The target is the actinomycete antitoxin HigA1: MSFTTYYGAGRDIHARQKLEREQELGADHSETEEIRAERAEIRLAMAFAKAVYDRRKELGLSQSDVAQRAGLTQAKVSRIEGADAVPTLPLLRRLARALDASLSIAMDEEQEEVVFVARTAA

The starting design is a 75-residue minibinder: MSKAEEELQKYVARVLSRNLRKFIKVILKQKGYSDEEIKEILKKLKKDISKISGLSVEKLKELAEKFGLPLGDLF

Modelled complex:
């Protein structure tokens, strides 16, 4: 893992040189609770985003198709698939219906697995 | 590269670049940078972040792993 641990104070001389493989956002791996919480939230938002993206592609639907089915704007679906934020439970319920799926979530402090599973008629 | 592969690459790159910007912003806030300073730093990093859009899905996955962001399952 090649990160940079330096984000200049006062003078910002080297900040822009440190982005990619040289940007050490946790090189010493001692991070604050706030950083840990943000990483966890991003991971969760990505897990839901992936689940929506995968199921939509399985169905051959556009984002506009999903939006129409869910009563959402296309921009909202795009933001969900972009992992912009963790969707609310009511939103997830609308998405499950729109994607003709049951939502399966298994998670703990270290991992998350989110899948929209094709519905079997109840 | 097929059209389907190009779509996936663009999707993954967009997800990663947005979330790296957010993550860097949080880190800078925790280090005590003001909103104005953060805006300037992110503006200066814009070019470097934009290079993410050119990486293969495999390289995007590797980059995300270095930040602890789980892109491995997005393709």
């Amino acid at each position: 893992m090649s990160f940079t641990t330096y984000y200049g104070a006062g003078r910002d001389i080297h900040a822009r040189q440190k982005l990619e493989r040289e940007q050490e956002l946790g090189a010493d791996h001692s991070e604050t609770e706030e950083i840990r919480a943000e990483r966890a939230e991003i991971r969760l938002a990505m897990a839901f985003a992936k689940a929506v993206y995968d199921r939509r592609k399985e169905l051959g639907l556009s984002q506009s198709d999903v939006a129409q089915r869910a009563g959402l704007t296309q921009a909202k679906v795009s933001r969900i698939e972009g992992a912009d934020a963790v969707p609310t439970l009511p939103l997830l319920r609308r998405l499950a219906r729109a994607l003709d799926a049951s939502l399966s979530i298994a998670m703990d402090e270290e991992q998350e697995e989110v899948v929209f599973v094709a519905r079997t008629a109840a | 590269m097929s059209k389907a592969e190009e779509e996936l690459q663009k999707y993954v790159a967009r997800v990663l670049s947005r979330n790296l910007r957010k993550f860097i912003k949080v880190i800078l806030k925790q280090k005590g940078y003001s909103d104005e300073e953060i805006k300037e730093i992110l503006k200066k990093l814009k070019k470097d972040i934009s290079k993410i859009s050119g990486l293969s899905v495999e390289k995007l996955k590797e980059l995300a792993e270095k930040f602890g962001l789980p892109l491995g399952d997005l393709f």

All structures and binding outcomes here are computed, and none comes from an experiment.

The binder lies against a mostly helical site. Along its first helix, Tyr11, Val15, Asn19 and Phe23 cover target residues including Tyr53, Met46, Ile42 and Ile35, while binder Glu7 and Arg18 form salt bridges with target Lys57 and Asp84. The loop after the binder's third helix also rests on target Ile42, Arg43, Met46 and Lys50.

## Step 1: N19K, F23Y

Binder Asn19 touches target Ile42 and Met46, and binder Phe23 touches target Ile35, Arg39 and Ile42. Together, the replacements yield a looser predicted binder and are dropped. Both positions keep their partners and add hydrogen bonds, to the target's Ala83 backbone and Arg39 respectively. However, the pose shifts, and contacts lost at binder Phe67 and Leu69 may outweigh those gains.

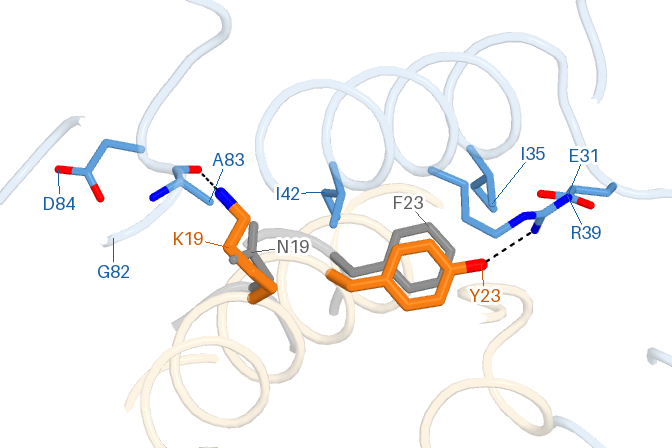
F23Y and N19K, with old side chains gray, new ones orange, and target residues including Arg39, Ile42 and Ala83 blue. Here and below, any dashes link polar atoms that lie close in one sampled model; the text goes by what most predictions agree on, which may be fewer bonds.

## Step 2: Q30N, F67Y

Binder Gln30 rests on target Ile35, while binder Phe67 touches target Phe3 and hydrogen-bonds through its backbone to target Arg39. The pair pushes predicted binding upward, and this variant becomes the parent sequence. The shorter Asn30 keeps its packing and hydrogen-bonds to target Glu34, whereas Tyr67 has no stable partner. A better-placed amide may explain the gain, though neither replacement is tested alone.

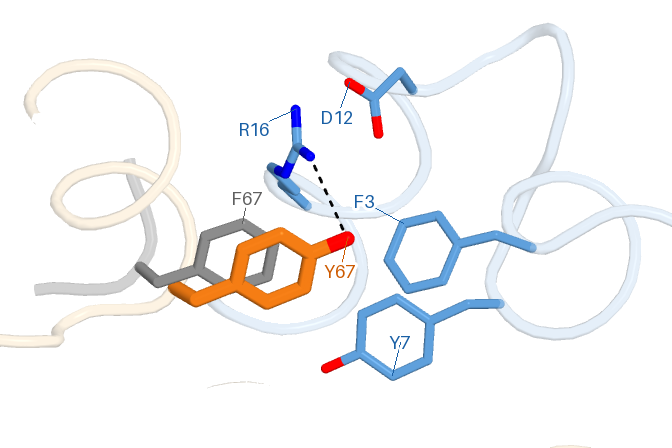
F67Y with target Phe3, Tyr7, Asp12 and Arg16.

## Step 3: E7I, L63S

Binder Glu7 pairs with target Lys57, and Leu63, in the binder's third helix, makes no lasting target contact. Applied to the parent sequence, these replacements strongly disfavor predicted binding. No reliable pose emerges. Isoleucine cannot keep the salt bridge, and serine may weaken the binder's own packing.

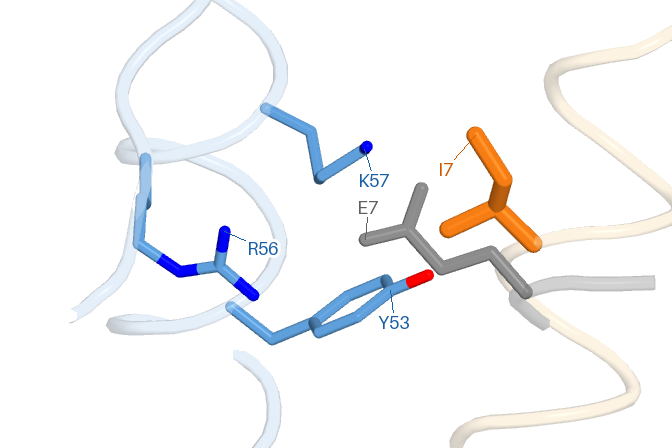
E7I with target Tyr53, Arg56 and Lys57.

## Step 4: R14P, F75Q

Binder Arg14 grazes target Gln63, Ser78 and Glu81, and the binder's terminal Phe75 leans on target Lys50. The change badly hurts modelled binding, leaving the placement uncertain. Proline probably disrupts the first helix, and glutamine gives up an aromatic surface.

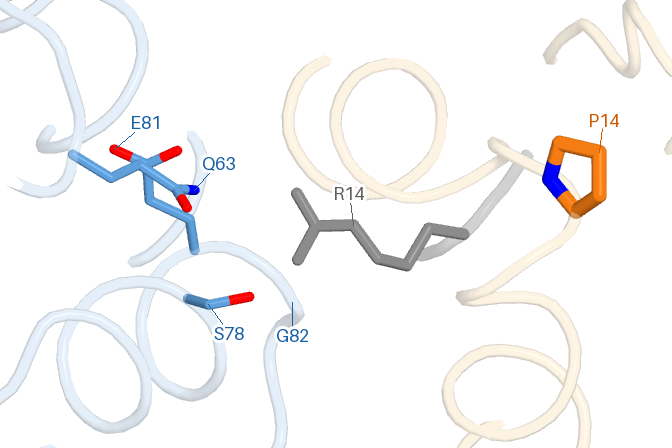
R14P with target Gln63, Ser78 and Glu81.

## Step 5: K44Q, G72E

Neither Lys44, in the binder's second helix, nor Gly72, in its terminal loop, steadily contacts the target. The model suggests that the replacements leave affinity higher than before, so both carry forward. The new residues also lack steady partners, but the binder resettles, bringing its Lys22, Asn30 and Leu69 against target Ile42, Thr32 and Arg39 respectively. The benefit appears indirect.

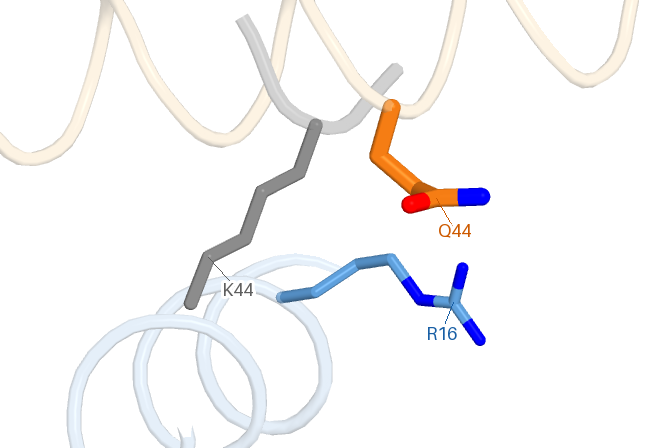
K44Q with target Arg16.

## Step 6: Y11F, L28V, E36W, E40Y

Of these binder positions, only Tyr11 engages the target, lying against its Tyr53 and Glu81 and hydrogen-bonding to its backbone at Ala49 and Glu81. The predicted interface is likely far worse than that of the parent sequence, and its geometry is unresolved. Losing the tyrosine hydroxyl is a plausible cause, though the other replacements could contribute.

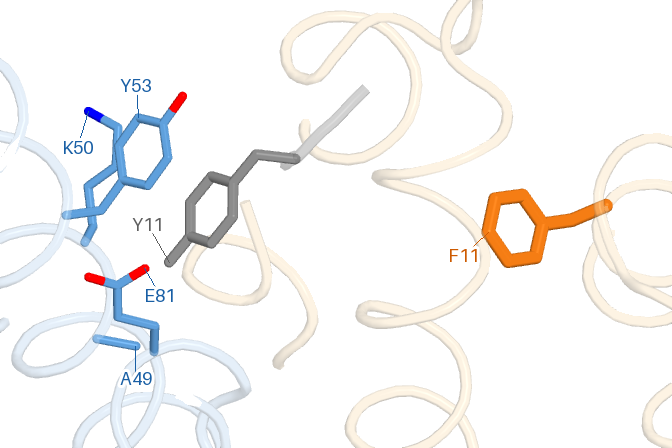
Y11F with target Ala49, Tyr53 and Glu81.

## Step 7: E7V, V26N, L74W, F75Q

Binder Glu7 and Val26 meet target Lys57 and Glu38, while binder Leu74 and Phe75 together cover target Arg43, Met46, Ala47 and Lys50. The replacements yield a far looser predicted binder, with no dependable pose. A missing salt bridge, extra bulk at 74 and polar groups at packing positions could each be responsible.

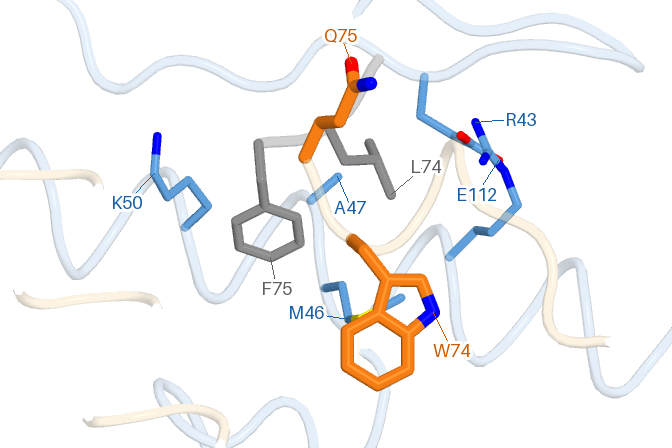
L74W and F75Q with target Arg43, Met46, Ala47 and Lys50.

## Step 8: L8Y, I24T, Q44E, L63V

Binder Leu8 sits against target Tyr53, and the other three have no regular target partner. This set pushes computed binding downward. Tyr8 preserves the contact, but binder Gly68 and Leu69 let go of target Arg39. Smaller side chains at 24 and 63 may alter how the binder's helices fit together.

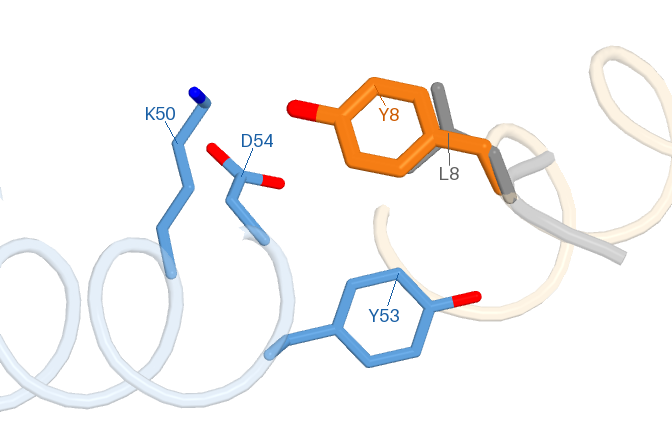
L8Y with target Lys50, Tyr53 and Asp54.

## Step 9: Y11F, F23L, Y33F

Binder Tyr11 hydrogen-bonds to the target backbone, Phe23 spans target Ile35, Arg39 and Ile42, and binder loop residue Tyr33 has no steady partner. Applied together, the replacements strongly disfavor predicted binding. Phe11 still packs but loses its hydrogen bonds, and Leu23 leaves both isoleucines. These losses apparently outweigh Phe33's new contacts with target Lys18, Leu19 and Glu22.

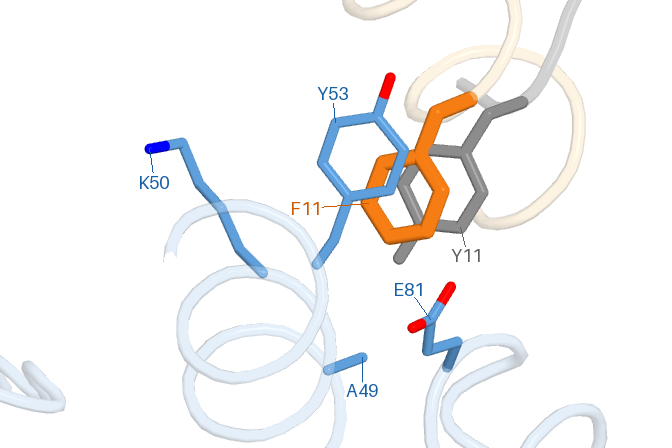
Y11F with target Ala49, Lys50, Tyr53 and Glu81.

## Step 10: F23R, I41V

Binder Phe23 covers target Ile35, Arg39 and Ile42, whereas binder Ile41 has no consistent target contact. The change severely hurts predicted binding, and the variant cannot be placed with confidence. A positive charge probably suits neither the isoleucines nor the neighboring arginine.

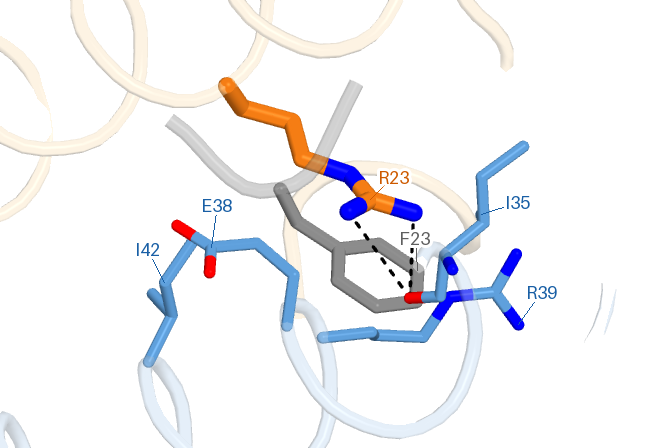
F23R with target Ile35, Glu38, Arg39 and Ile42.

## Step 11: K31S, G68N

Binder Lys31 lacks a stable target partner, and binder Gly68 hydrogen-bonds through its backbone to target Arg39. The model puts affinity much lower than before. Asn68 only brushes target Met1, and binder Leu69 and Pro70 lose contacts with target Arg39, Ile42 and Arg43. Glycine's flexibility may help position this loop.

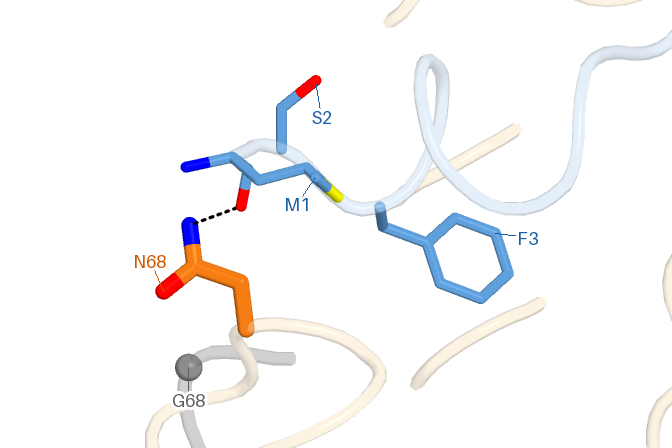
G68N with target Met1, Ser2 and Phe3.

## Step 12: F23Y, I27V, E36K

Binder Phe23 lies across target Ile35, Arg39 and Ile42. Binder Ile27 skims that same Ile35, and binder Glu36 makes no steady contact. The computed interface is likely much worse than that of the parent sequence. Tyr23 keeps its partners and Val27 settles against target Ile35, while binder Gly68 loses its hydrogen bond. These contacts do not readily explain so large a decline.

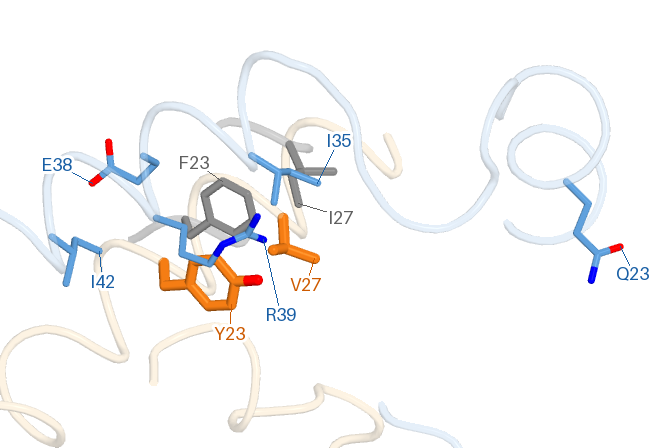
F23Y and I27V with target Ile35, Arg39 and Ile42.

## Step 13: Y11R, Y67V, L74F

Binder Tyr11 bonds to the target backbone, Tyr67 by now touches target Gln23, and binder Leu74 contacts target Arg43, Met46 and Ala47. The replacements yield a looser predicted binder. Val67 reaches target Leu25 and Arg39, and Phe74 adds target Glu112, but Arg11 retains only target Tyr53. The missing tyrosine hydrogen bonds are again a likely cost.

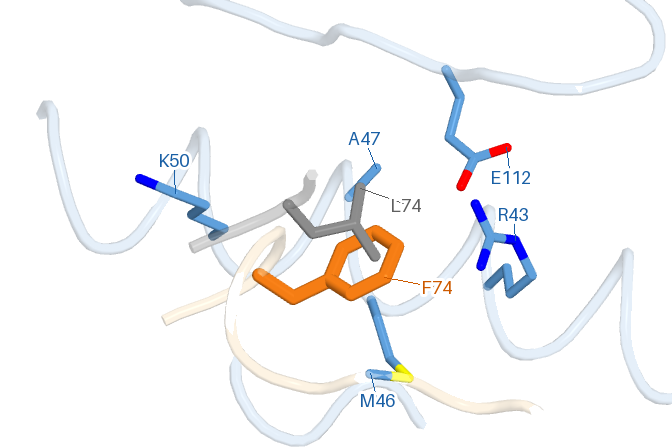
L74F with target Arg43, Met46, Ala47 and Glu112.

## Step 14: F23Y, L69I, F75M

Binder Phe23 and Leu69 both touch target Arg39 and Ile42, and binder Phe75 rests on target Met46 and Lys50. The combination pushes predicted binding upward and joins the parent sequence. Tyr23 keeps only target Arg39, Ile69 disengages, and Met75 grazes target Arg43. The gain may come from the repositioned loop: binder Gly68 loses its hydrogen bond, but binder Asp73 and Leu74 gain contacts with target Arg39, Arg43 and Ile42.

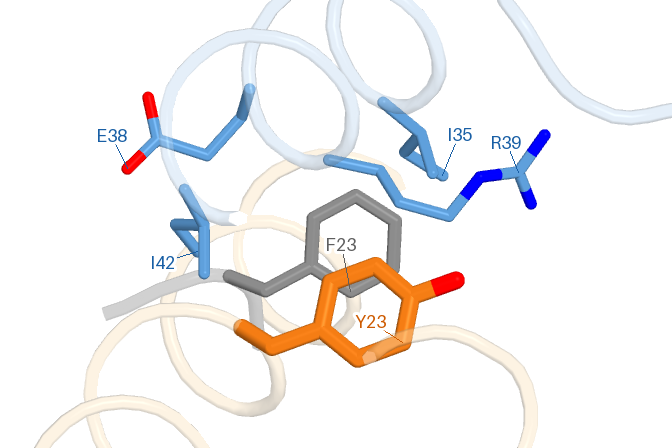
F23Y with target Ile35, Glu38, Arg39 and Ile42.

## Step 15: N19V, K66F

Binder Asn19 touches target Ile42 and Met46, while Lys66, in the binder's third helix, has no lasting partner. Applied to the parent sequence, the pair strongly disfavors modelled binding and gives no trustworthy pose. Valine's branching may suit the helix poorly, but the cause remains open.

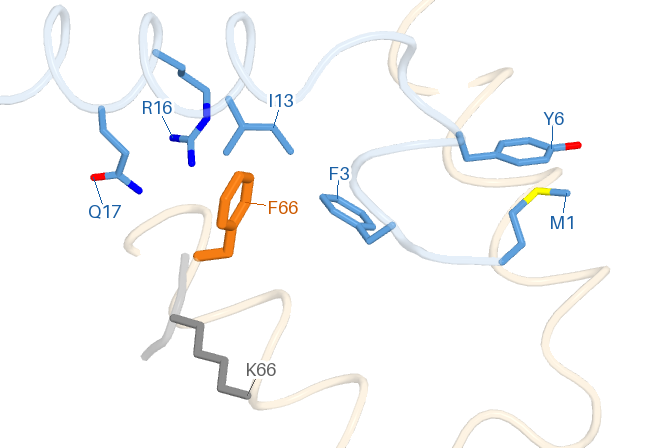
K66F with target residues including Phe3, Tyr6 and Ile13.

## Step 16: L8K, N19K, D35K, D73S

Binder Leu8 meets target Tyr53, Asn19 meets target Ile42 and Met46, and Asp73 meets target Arg39 and Arg43. Binder Asp35 has no steady contact. The change helps predicted binding and is kept. Lys8 preserves its packing and adds a salt bridge to target Asp54, Lys19 hydrogen-bonds to the target's Ala83 backbone, and Ser73 retains a backbone bond to target Arg43. Lysine plausibly suits 8 and 19 here because its hydrocarbon stem packs while its charged tip reaches a polar partner.

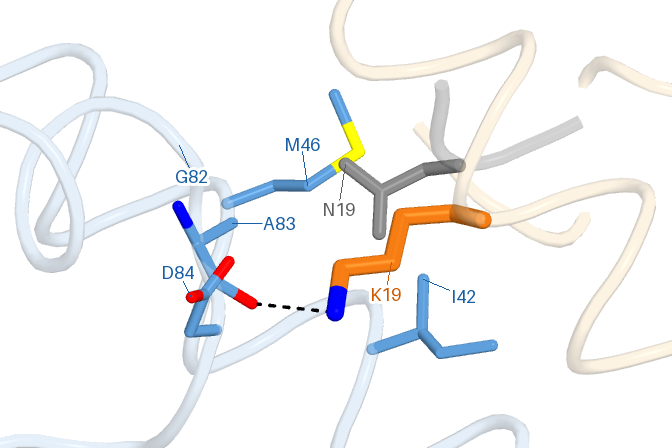
N19K with target Ile42, Met46 and Ala83.

## What the predictions favor

The best design combines steps 2, 5, 14 and 16 and is predicted to bind far better than the start, with a confidently modelled interface.

Its sequence is: MSKAEEEKQKYVARVLSRKLRKYIKVILKNKGYSKEEIKEILKQLKKDISKISGLSVEKLKELAEKYGIPLESLM

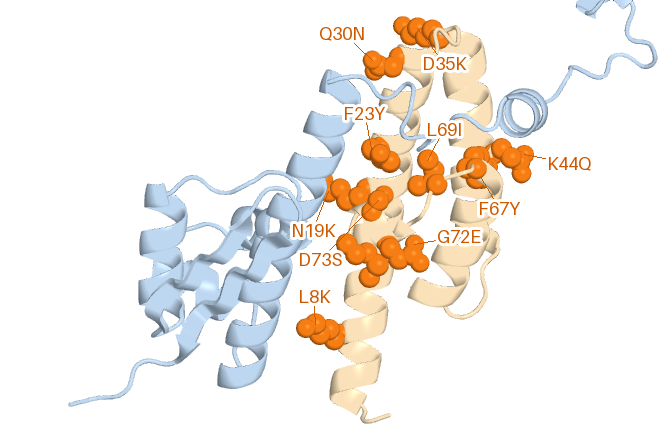
The final complex, with the target pale blue, the binder pale orange, and side chains that differ from the start as orange spheres.

The predictions favor a long first helix that covers the target's Ile35, Ile42, Met46 and Tyr53 and matches the surrounding charges. In the binder, that means nonpolar side chains at 12, 15, 16, 26 and 27, an aromatic ring at 23, tyrosine at 11 to bond with the target backbone, and a short amide at 30 for target Thr32 and Glu34. Binder Glu7, Lys8, Arg18, Lys22 and Glu37 pair with target Lys57, Asp54, Asp84, Glu38 and Lys18 respectively. The binder's terminal loop adds a backbone hydrogen bond at 73 and leucine packing at 74.

The predictions disfavor variants that replace binder Tyr11 or Gly68, make position 7 nonpolar, put leucine or arginine at 23, or introduce proline into the first helix. These are inferences, since every step changes several residues. N19K and F23Y each appear in both improved and weakened variants, so a new hydrogen bond is best judged together with what happens across the rest of the interface.